# A minibinder against an Acidiphilium oxidoreductase dimerisation domain

The target was a protein from Acidiphilium acidophilum containing a pyridine nucleotide-disulphide oxidoreductase dimerisation domain.

Target sequence: MNFHGVPYTVFTEPEIAWVGIDQPAALAAGLPAATTRYDYLTDSRAQIYGETDGFIKLVFDTSNGVLLGAQIAGLDAAQVIAPLALAVHAGTTATTLTEMVFPHPMITEGINKAARQFRP

The site combined a largely hydrophobic strand surface (target Y8, V10, I16, W18, F55 and I72) with the N-terminal segment and the loop from F11 to P14. A 94-residue helical minibinder lay across it.

Starting binder: GLSPRERRQRRALPRLRAQVEKESAKVDPEITARRAVRILGGLDEIAIRYLQLMIAGLRAFPLDELSRRTQRVIRENIAWSQGVLAAVRRLAAQ

In silico complex, binder last:
Amino acid sequence: MNFHGVPYTVFTEPEIAWVGIDQPAALAAGLPAATTRYDYLTDSRAQIYGETDGFIKLVFDTSNGVLLGAQIAGLDAAQVIAPLALAVHAGTTATTLTEMVFPHPMITEGINKAARQFRP
Amino acid sequence: GLSPRERRQRRALPRLRAQVEKESAKVDPEITARRAVRILGGLDEIAIRYLQLMIAGLRAFPLDELSRRTQRVIRENIAWSQGVLAAVRRLAAQ
Repeated sequence: MNFHGVPYTVFTEPEIAWVGIDQPAALAAGLPAATTRYDYLTDSRAQIYGETDGFIKLVFDTSNGVLLGAQIAGLDAAQVIAPLALAVHAGTTATTLTEMVFPHPMITEGINKAARQFRP
Repeated sequence: GLSPRERRQRRALPRLRAQVEKESAKVDPEITARRAVRILGGLDEIAIRYLQLMIAGLRAFPLDELSRRTQRVIRENIAWSQGVLAAVRRLAAQ
């Protein structure tokens, strides 16, 4: 069974969620990879709730911009990972994630902001 | 396409995930393991693989970039997941 697009969640405080592979695993598999990061400290929704301990980290293949994985710790991580799991399953690129419109203020806009940091 | 067995396993995966991920560190690993094996109809290989990947994913988090609270939560969940995996393996050996 292929688990590549299968997200994982831990319903603790903070919540923890992830999908796909991290940068060390991508490099070990021979894929050129880079990471980007969005800190909850700067997120409007996290600030409204006073729950700013967290981050979104994205892993991209630098040769083609494909999202290889994501890691989230923080408020609503389990909900935020859902669009990222779809993106990994579909082979979505940083370009697409940058061009998408995400609602504001929602932590999912951090996906767009993290993707904008990707420099191939 | 998928064989009938593969289709059953894919339908069972969301239930397995819901059980394991919701129960994380809150339930005795032995109890969670028994529920996991029951959900998959006695099959161990999918539960074992899922738990191995869960442990690997937790270990992949950059602990040195996280708050002490988040580090503690991750370490606790790694230990719990290892306990579940060990219990699933014992049940599969019976």

All structures and binding outcomes here are computed predictions, not measurements. Each variant was built on and compared with the reference, the best design up to that point. Swaps always refer to binder residues, and target residues are marked as such.

## Helices 3 and 4

Here is what R49E+I74D did to the binder: it sharply lowered predicted affinity. E49 still lay against target F3, as arginine had, but D74 only grazed target T12 and I16, where isoleucine had rested firmly on I16. A carboxylate beside that hydrophobic residue was the likelier cause, though the swaps were not separated.

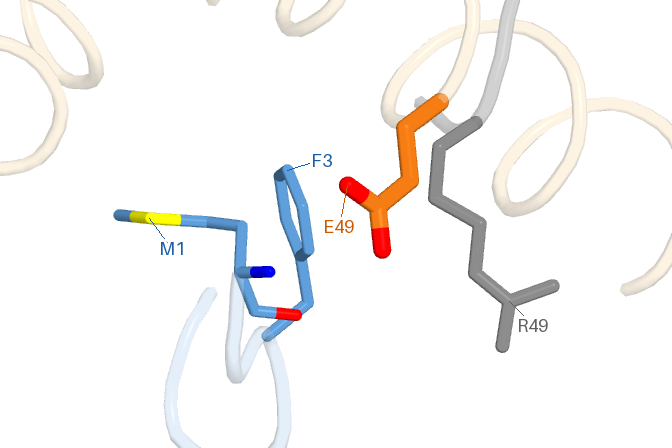
R49E beside target M1 and F3, with the old side chain gray, the new one orange and target residues blue. These views use one predicted model apiece and draw its polar contacts as dashes; the text follows the consensus of the predictions, so the two can differ.

The binder bearing S24A+G57V+V73E was predicted to stick far worse than the reference, and it could not be placed reliably on the target. Previously, S24 had brushed target V10, G57 had brushed target W18, and V73 had covered target T12 and I16. Crowding at 57 or a new negative charge near target E13 could have been responsible.

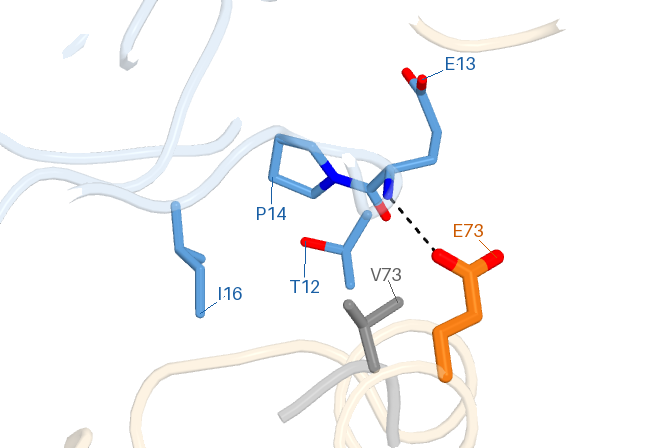
V73E with target T12, E13, P14 and I16.

In models of the complex, M54I+R69M bound less favorably than the reference. I54 kept methionine's contacts with target Y8 and W18. M69, however, gave up arginine's hydrogen bond to the target E13 backbone and its packing on target P14, which may explain the decline.

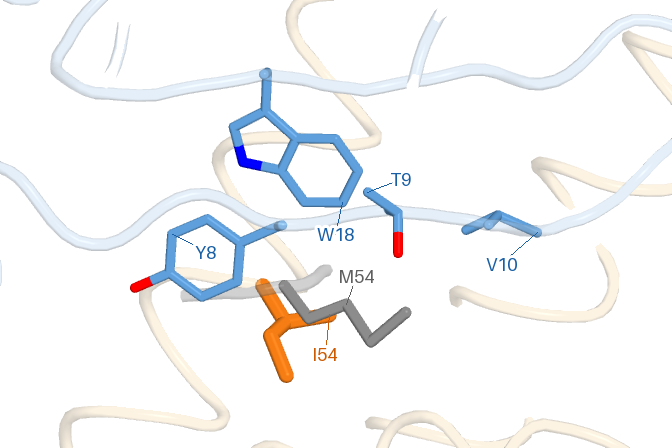
M54I with target Y8, T9, V10 and W18.

## The target's N-terminal segment and adjoining surface

Our calculations indicated that R10W was roughly neutral toward complex formation. Arginine in helix 1 had only skimmed target M1, whereas tryptophan lay against both M1 and F3. The extra contact brought no clear benefit, and the swap was not kept at this stage.

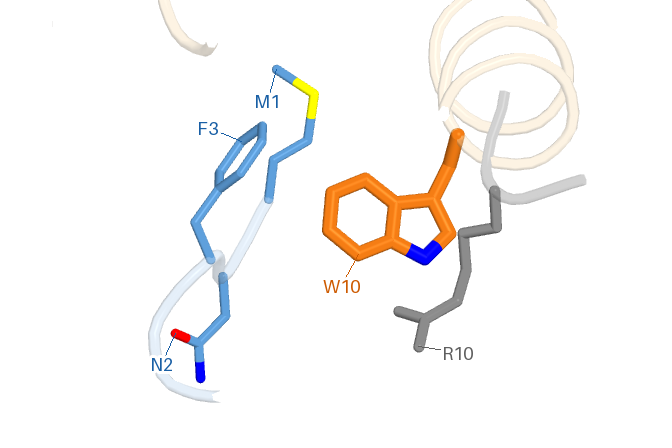
R10W with target M1, N2 and F3.

Versus the reference, M54R was probably the stronger binder, and it became the new reference. Arginine retained methionine's packing on target Y8 and W18 and added a hydrogen bond to the target T9 backbone. Its long chain apparently suited the aromatic rings while bringing a polar tip within reach of the strand.

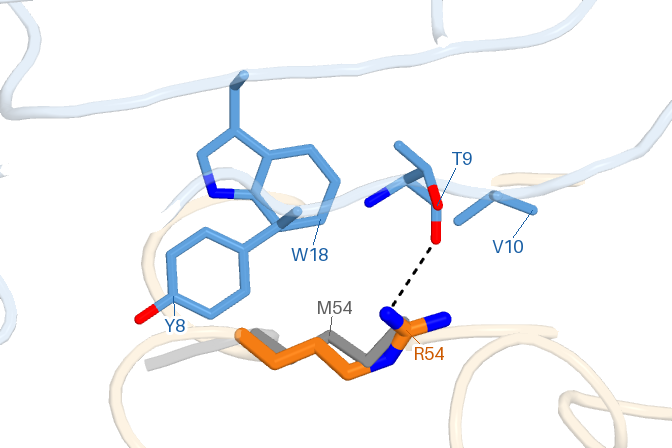
M54R with target Y8, T9, V10 and W18.

R10W+V73Q strengthened predicted binding, and both swaps were carried forward. W10 spread over target M1, N2 and F3. In helix 4, Q73 preserved valine's contact with target T12 and added a hydrogen bond to the target E13 backbone, which binder T70 now also bonded. Since R10W alone had been neutral, glutamine was the likelier contributor. R54's bond to target T9 disappeared, so it was evidently not a fixed feature.

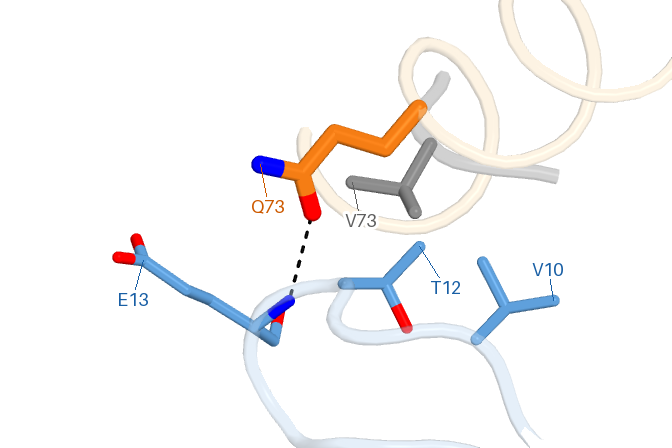
V73Q with target V10, T12 and E13.

## Outlying positions and the loop between helices 3 and 4

A18V+K26R left predicted affinity about the same and was not kept. Neither position 18 in helix 1 nor loop position 26 touched the target consistently, before or after.

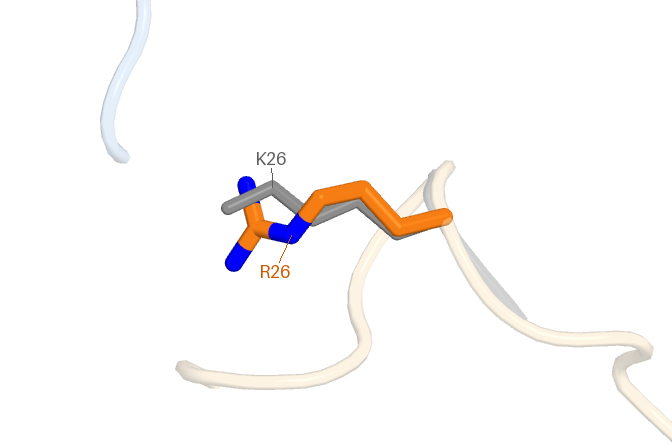
K26R, with no target residue close enough to be drawn.

The binder bearing E23D+K26R+F61Y was predicted to stick better and became the reference. Position 23 stayed clear of the target, and R26 only brushed target F11. Y61 kept phenylalanine's contacts with target I16, W18, Q71 and I72, also reached target F55, and hydrogen-bonded to the backbone of target A17 and I72. A hydroxyl that satisfied backbone groups while the ring stayed packed was the most plausible source of the gain, although F61Y was not tested alone.

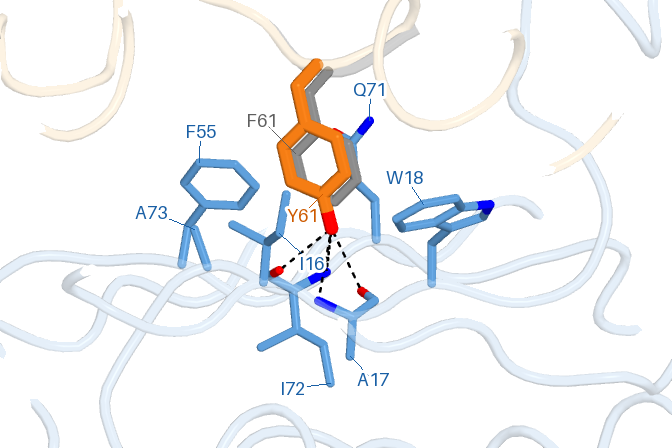
F61Y with target I16, A17, W18, F55, Q71, I72 and A73.

In the modelled complex, W10E+Y61F+Q73V bound less favorably than the reference. Position 10 made only slight contact with target M1 either way. F61 lacked the backbone hydrogen bonds to target A17 and I72, V73 lacked the one to target E13, and binder R69 lost its salt bridge with that glutamate. These polar losses probably mattered more than the change at 10.

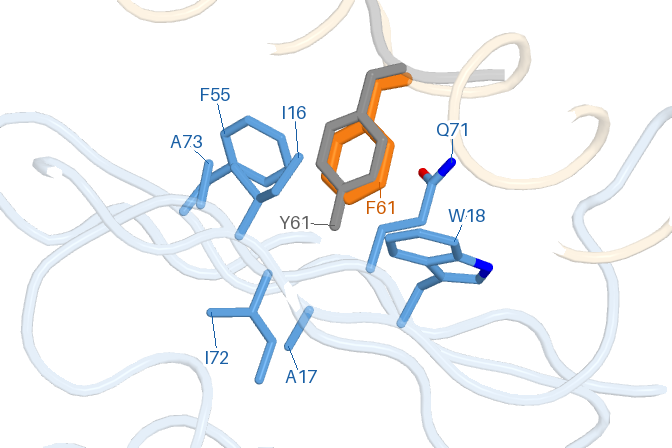
Y61F with target I16, A17, W18, F55, Q71, I72 and A73.

Calculations indicated that Y50H+Y61P strongly disfavored complex formation. H50 in helix 3 gained a hydrogen bond to target Y8 but lost tyrosine's contact with target F3. P61 merely grazed target I16 and F55, giving up the ring's broad packing and its hydrogen bonds. Vacating that site was probably the greater cost, and proline may also have constrained the loop.

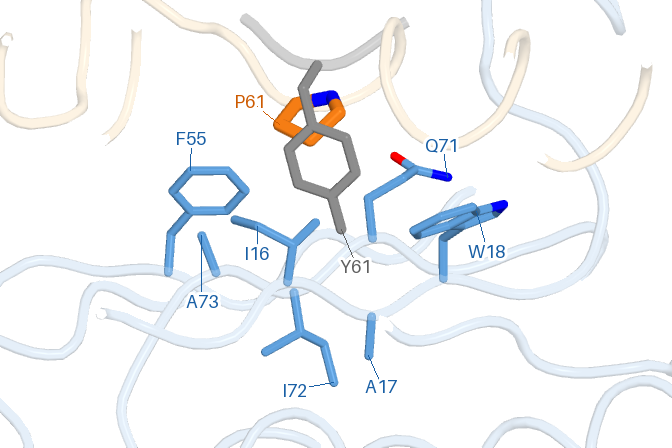
Y61P with target I16, A17, W18, F55, Q71, I72 and A73.

Versus the reference, L66E was predicted to be a much weaker binder. Leucine had only lightly touched target F55 and A73, and glutamate did likewise while also brushing target P14. Elsewhere, binder A60 and Y61 lost contacts with target Q71. A charge in these nonpolar surroundings may have unsettled the loop.

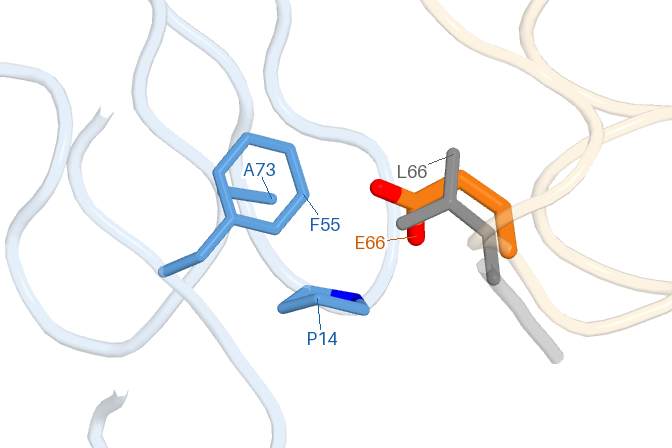
L66E with target P14, F55 and A73.

## Helix 4 opposite target I16

I74M greatly weakened predicted binding. Methionine still rested on target I16, as isoleucine had, so the local contacts did not explain the size of the drop. Binder L13 lost target M1 and V6, and R54 lost target W18, hinting at a wider shift.

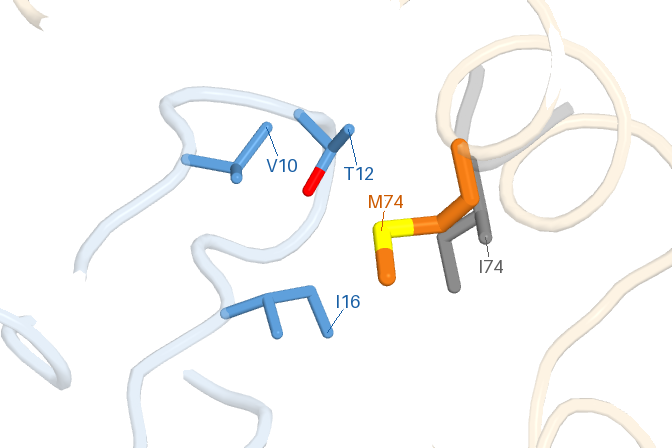
I74M with target V10, T12 and I16.

Q73Y+I74Y sharply lowered predicted affinity, and no trustworthy bound arrangement emerged. The swaps replaced the glutamine that bonded to target E13 and the isoleucine against target I16. Adjacent large rings may not have fitted, but the models could not confirm this.

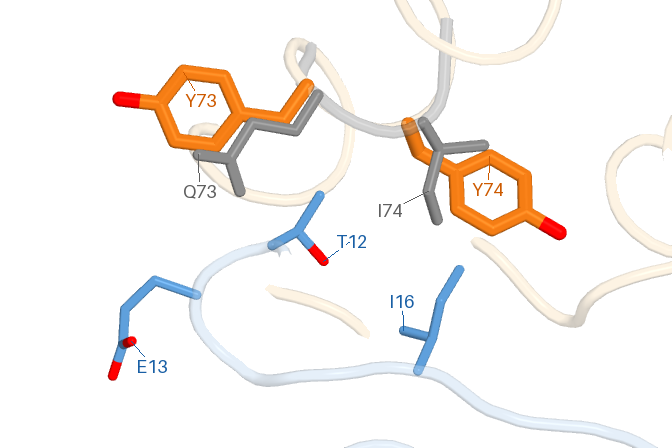
Q73Y+I74Y with target T12, E13 and I16.

The binder bearing I74L was expected to stick worse than the reference. Leucine only skimmed target T12 and I16, and binder T70 lost contact with target P14. Together with the other swaps at 74, this suggested that isoleucine's particular branched shape mattered in addition to its hydrophobicity.

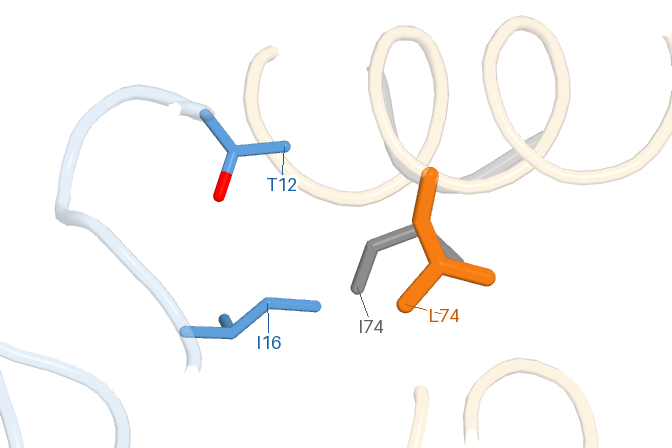
I74L with target T12 and I16.

## Helix 1 and other positions across the interface

In the models, E21N+G57D bound far less favorably, with no dependable placement on the target. E21 had hydrogen-bonded to both the side chain and backbone of target T9, which the shorter asparagine might not reach. G57 lay close to target W18, and, as with valine earlier, there may have been no room for a side chain. Neither swap was isolated.

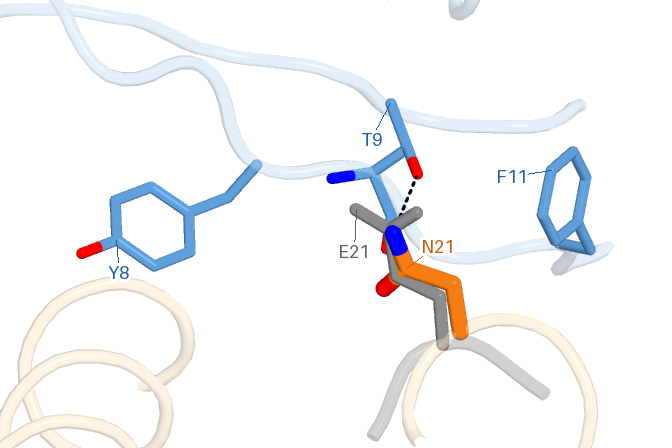
E21N with target Y8, T9 and F11.

Calculations indicated that I46A+Y61F disfavored complex formation. In helix 3, A46 met target M1, whereas isoleucine had brushed target F3. F61 touched the same residues as tyrosine but could not bond to the backbone of target A17 and I72. This again pointed to the hydroxyl, though I46A may have contributed.

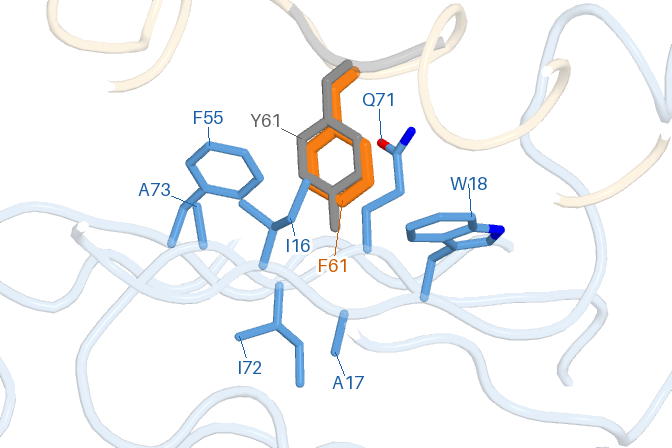
Y61F with target I16, A17, W18, F55, Q71, I72 and A73.

Versus the reference, E21Q+P62N+Q73S was probably the weaker binder. Q21 kept the hydrogen bond to the side chain of target T9 but not to its backbone. N62 lost proline's contact with target F55, and the short S73 still touched target T12 but no longer bonded to E13. Any of these losses could have contributed.

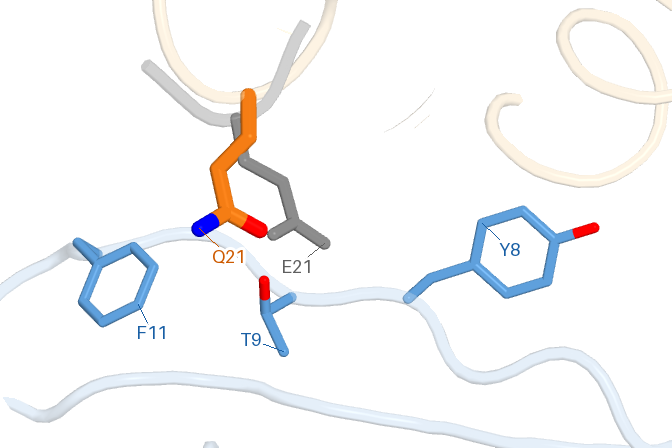
E21Q with target Y8, T9 and F11.

R17T left predicted binding essentially unchanged and was not adopted. Arginine had lain against target P7 and hydrogen-bonded to its backbone, while threonine made no consistent contact. Those interactions appeared dispensable, or were offset by the return of R54's bond to target T9.

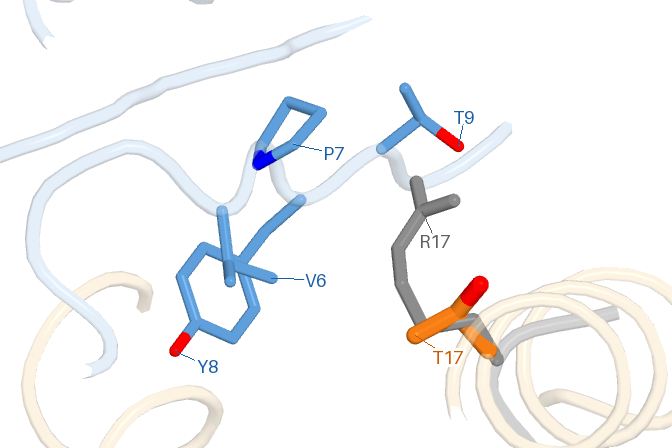
R17T with target V6, P7, Y8 and T9.

R17P lowered predicted affinity. Proline touched target V6 in place of P7, and binder L53 lost target Y8. Because threonine had given up the P7 contacts without penalty, the likelier cause was proline's disruption of helix 1.

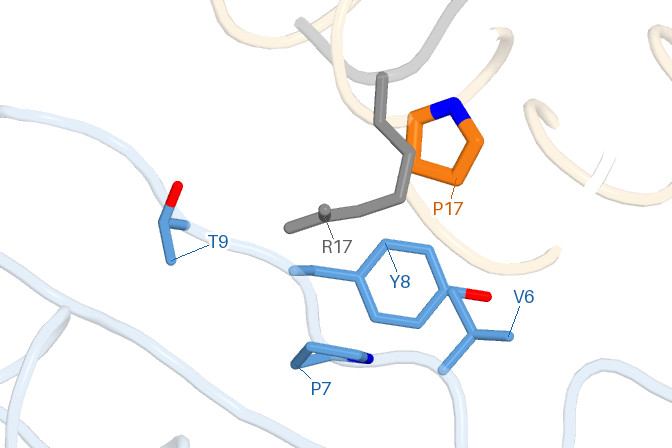
R17P with target V6, P7, Y8 and T9.

## The resulting interface

The best design overall was the reference established by E23D+K26R+F61Y, which also carried R10W, M54R and V73Q. It was predicted to bind far better than the starting design, with a confidently modelled interface.

Final binder: GLSPRERRQWRALPRLRAQVEKDSARVDPEITARRAVRILGGLDEIAIRYLQLRIAGLRAYPLDELSRRTQRQIRENIAWSQGVLAAVRRLAAQ

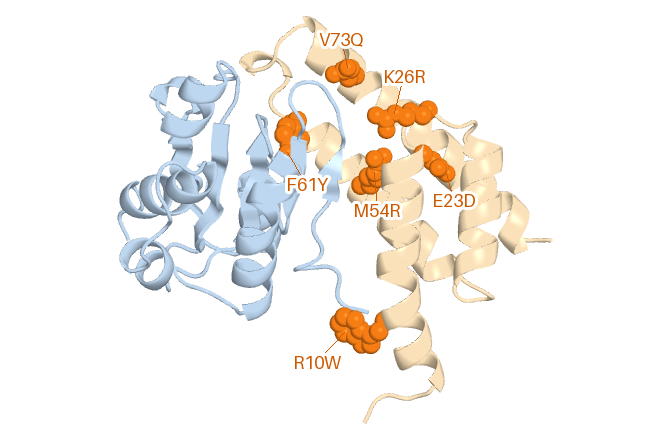
The whole final complex, with the target pale blue, the binder pale orange and side chains that differ from the start as orange spheres.

## What the target wants from a binder

The predictions favored hydrophobic packing combined with hydrogen bonds to the target backbone. Tyrosine at binder position 61 supplied both, lying among target I16, W18 and F55 and bonding to A17 and I72. Isoleucine was preferred at 74, against target I16, and arginine at 54, over target Y8 and W18. Leucine at 66 was worth keeping despite its light contact.

Around target E13, the favored design placed glutamine at 73 and threonine at 70 for backbone bonds, with arginine at 69 for a salt bridge. Binder E21 bonded to target T9, while binder L13, Y50 and L53 covered target F3 and E65 paired with target R37 and K57, although none of these was tested singly.

The predictions argued against negative charge at 66 or 74, even conservative replacements of I74, loss of the ring or hydroxyl at 61, and proline at 17. Side chains at G57 also looked risky, though they were tried only alongside other swaps. Positions 10, 18 and 26 appeared tolerant, as did 17 when given threonine.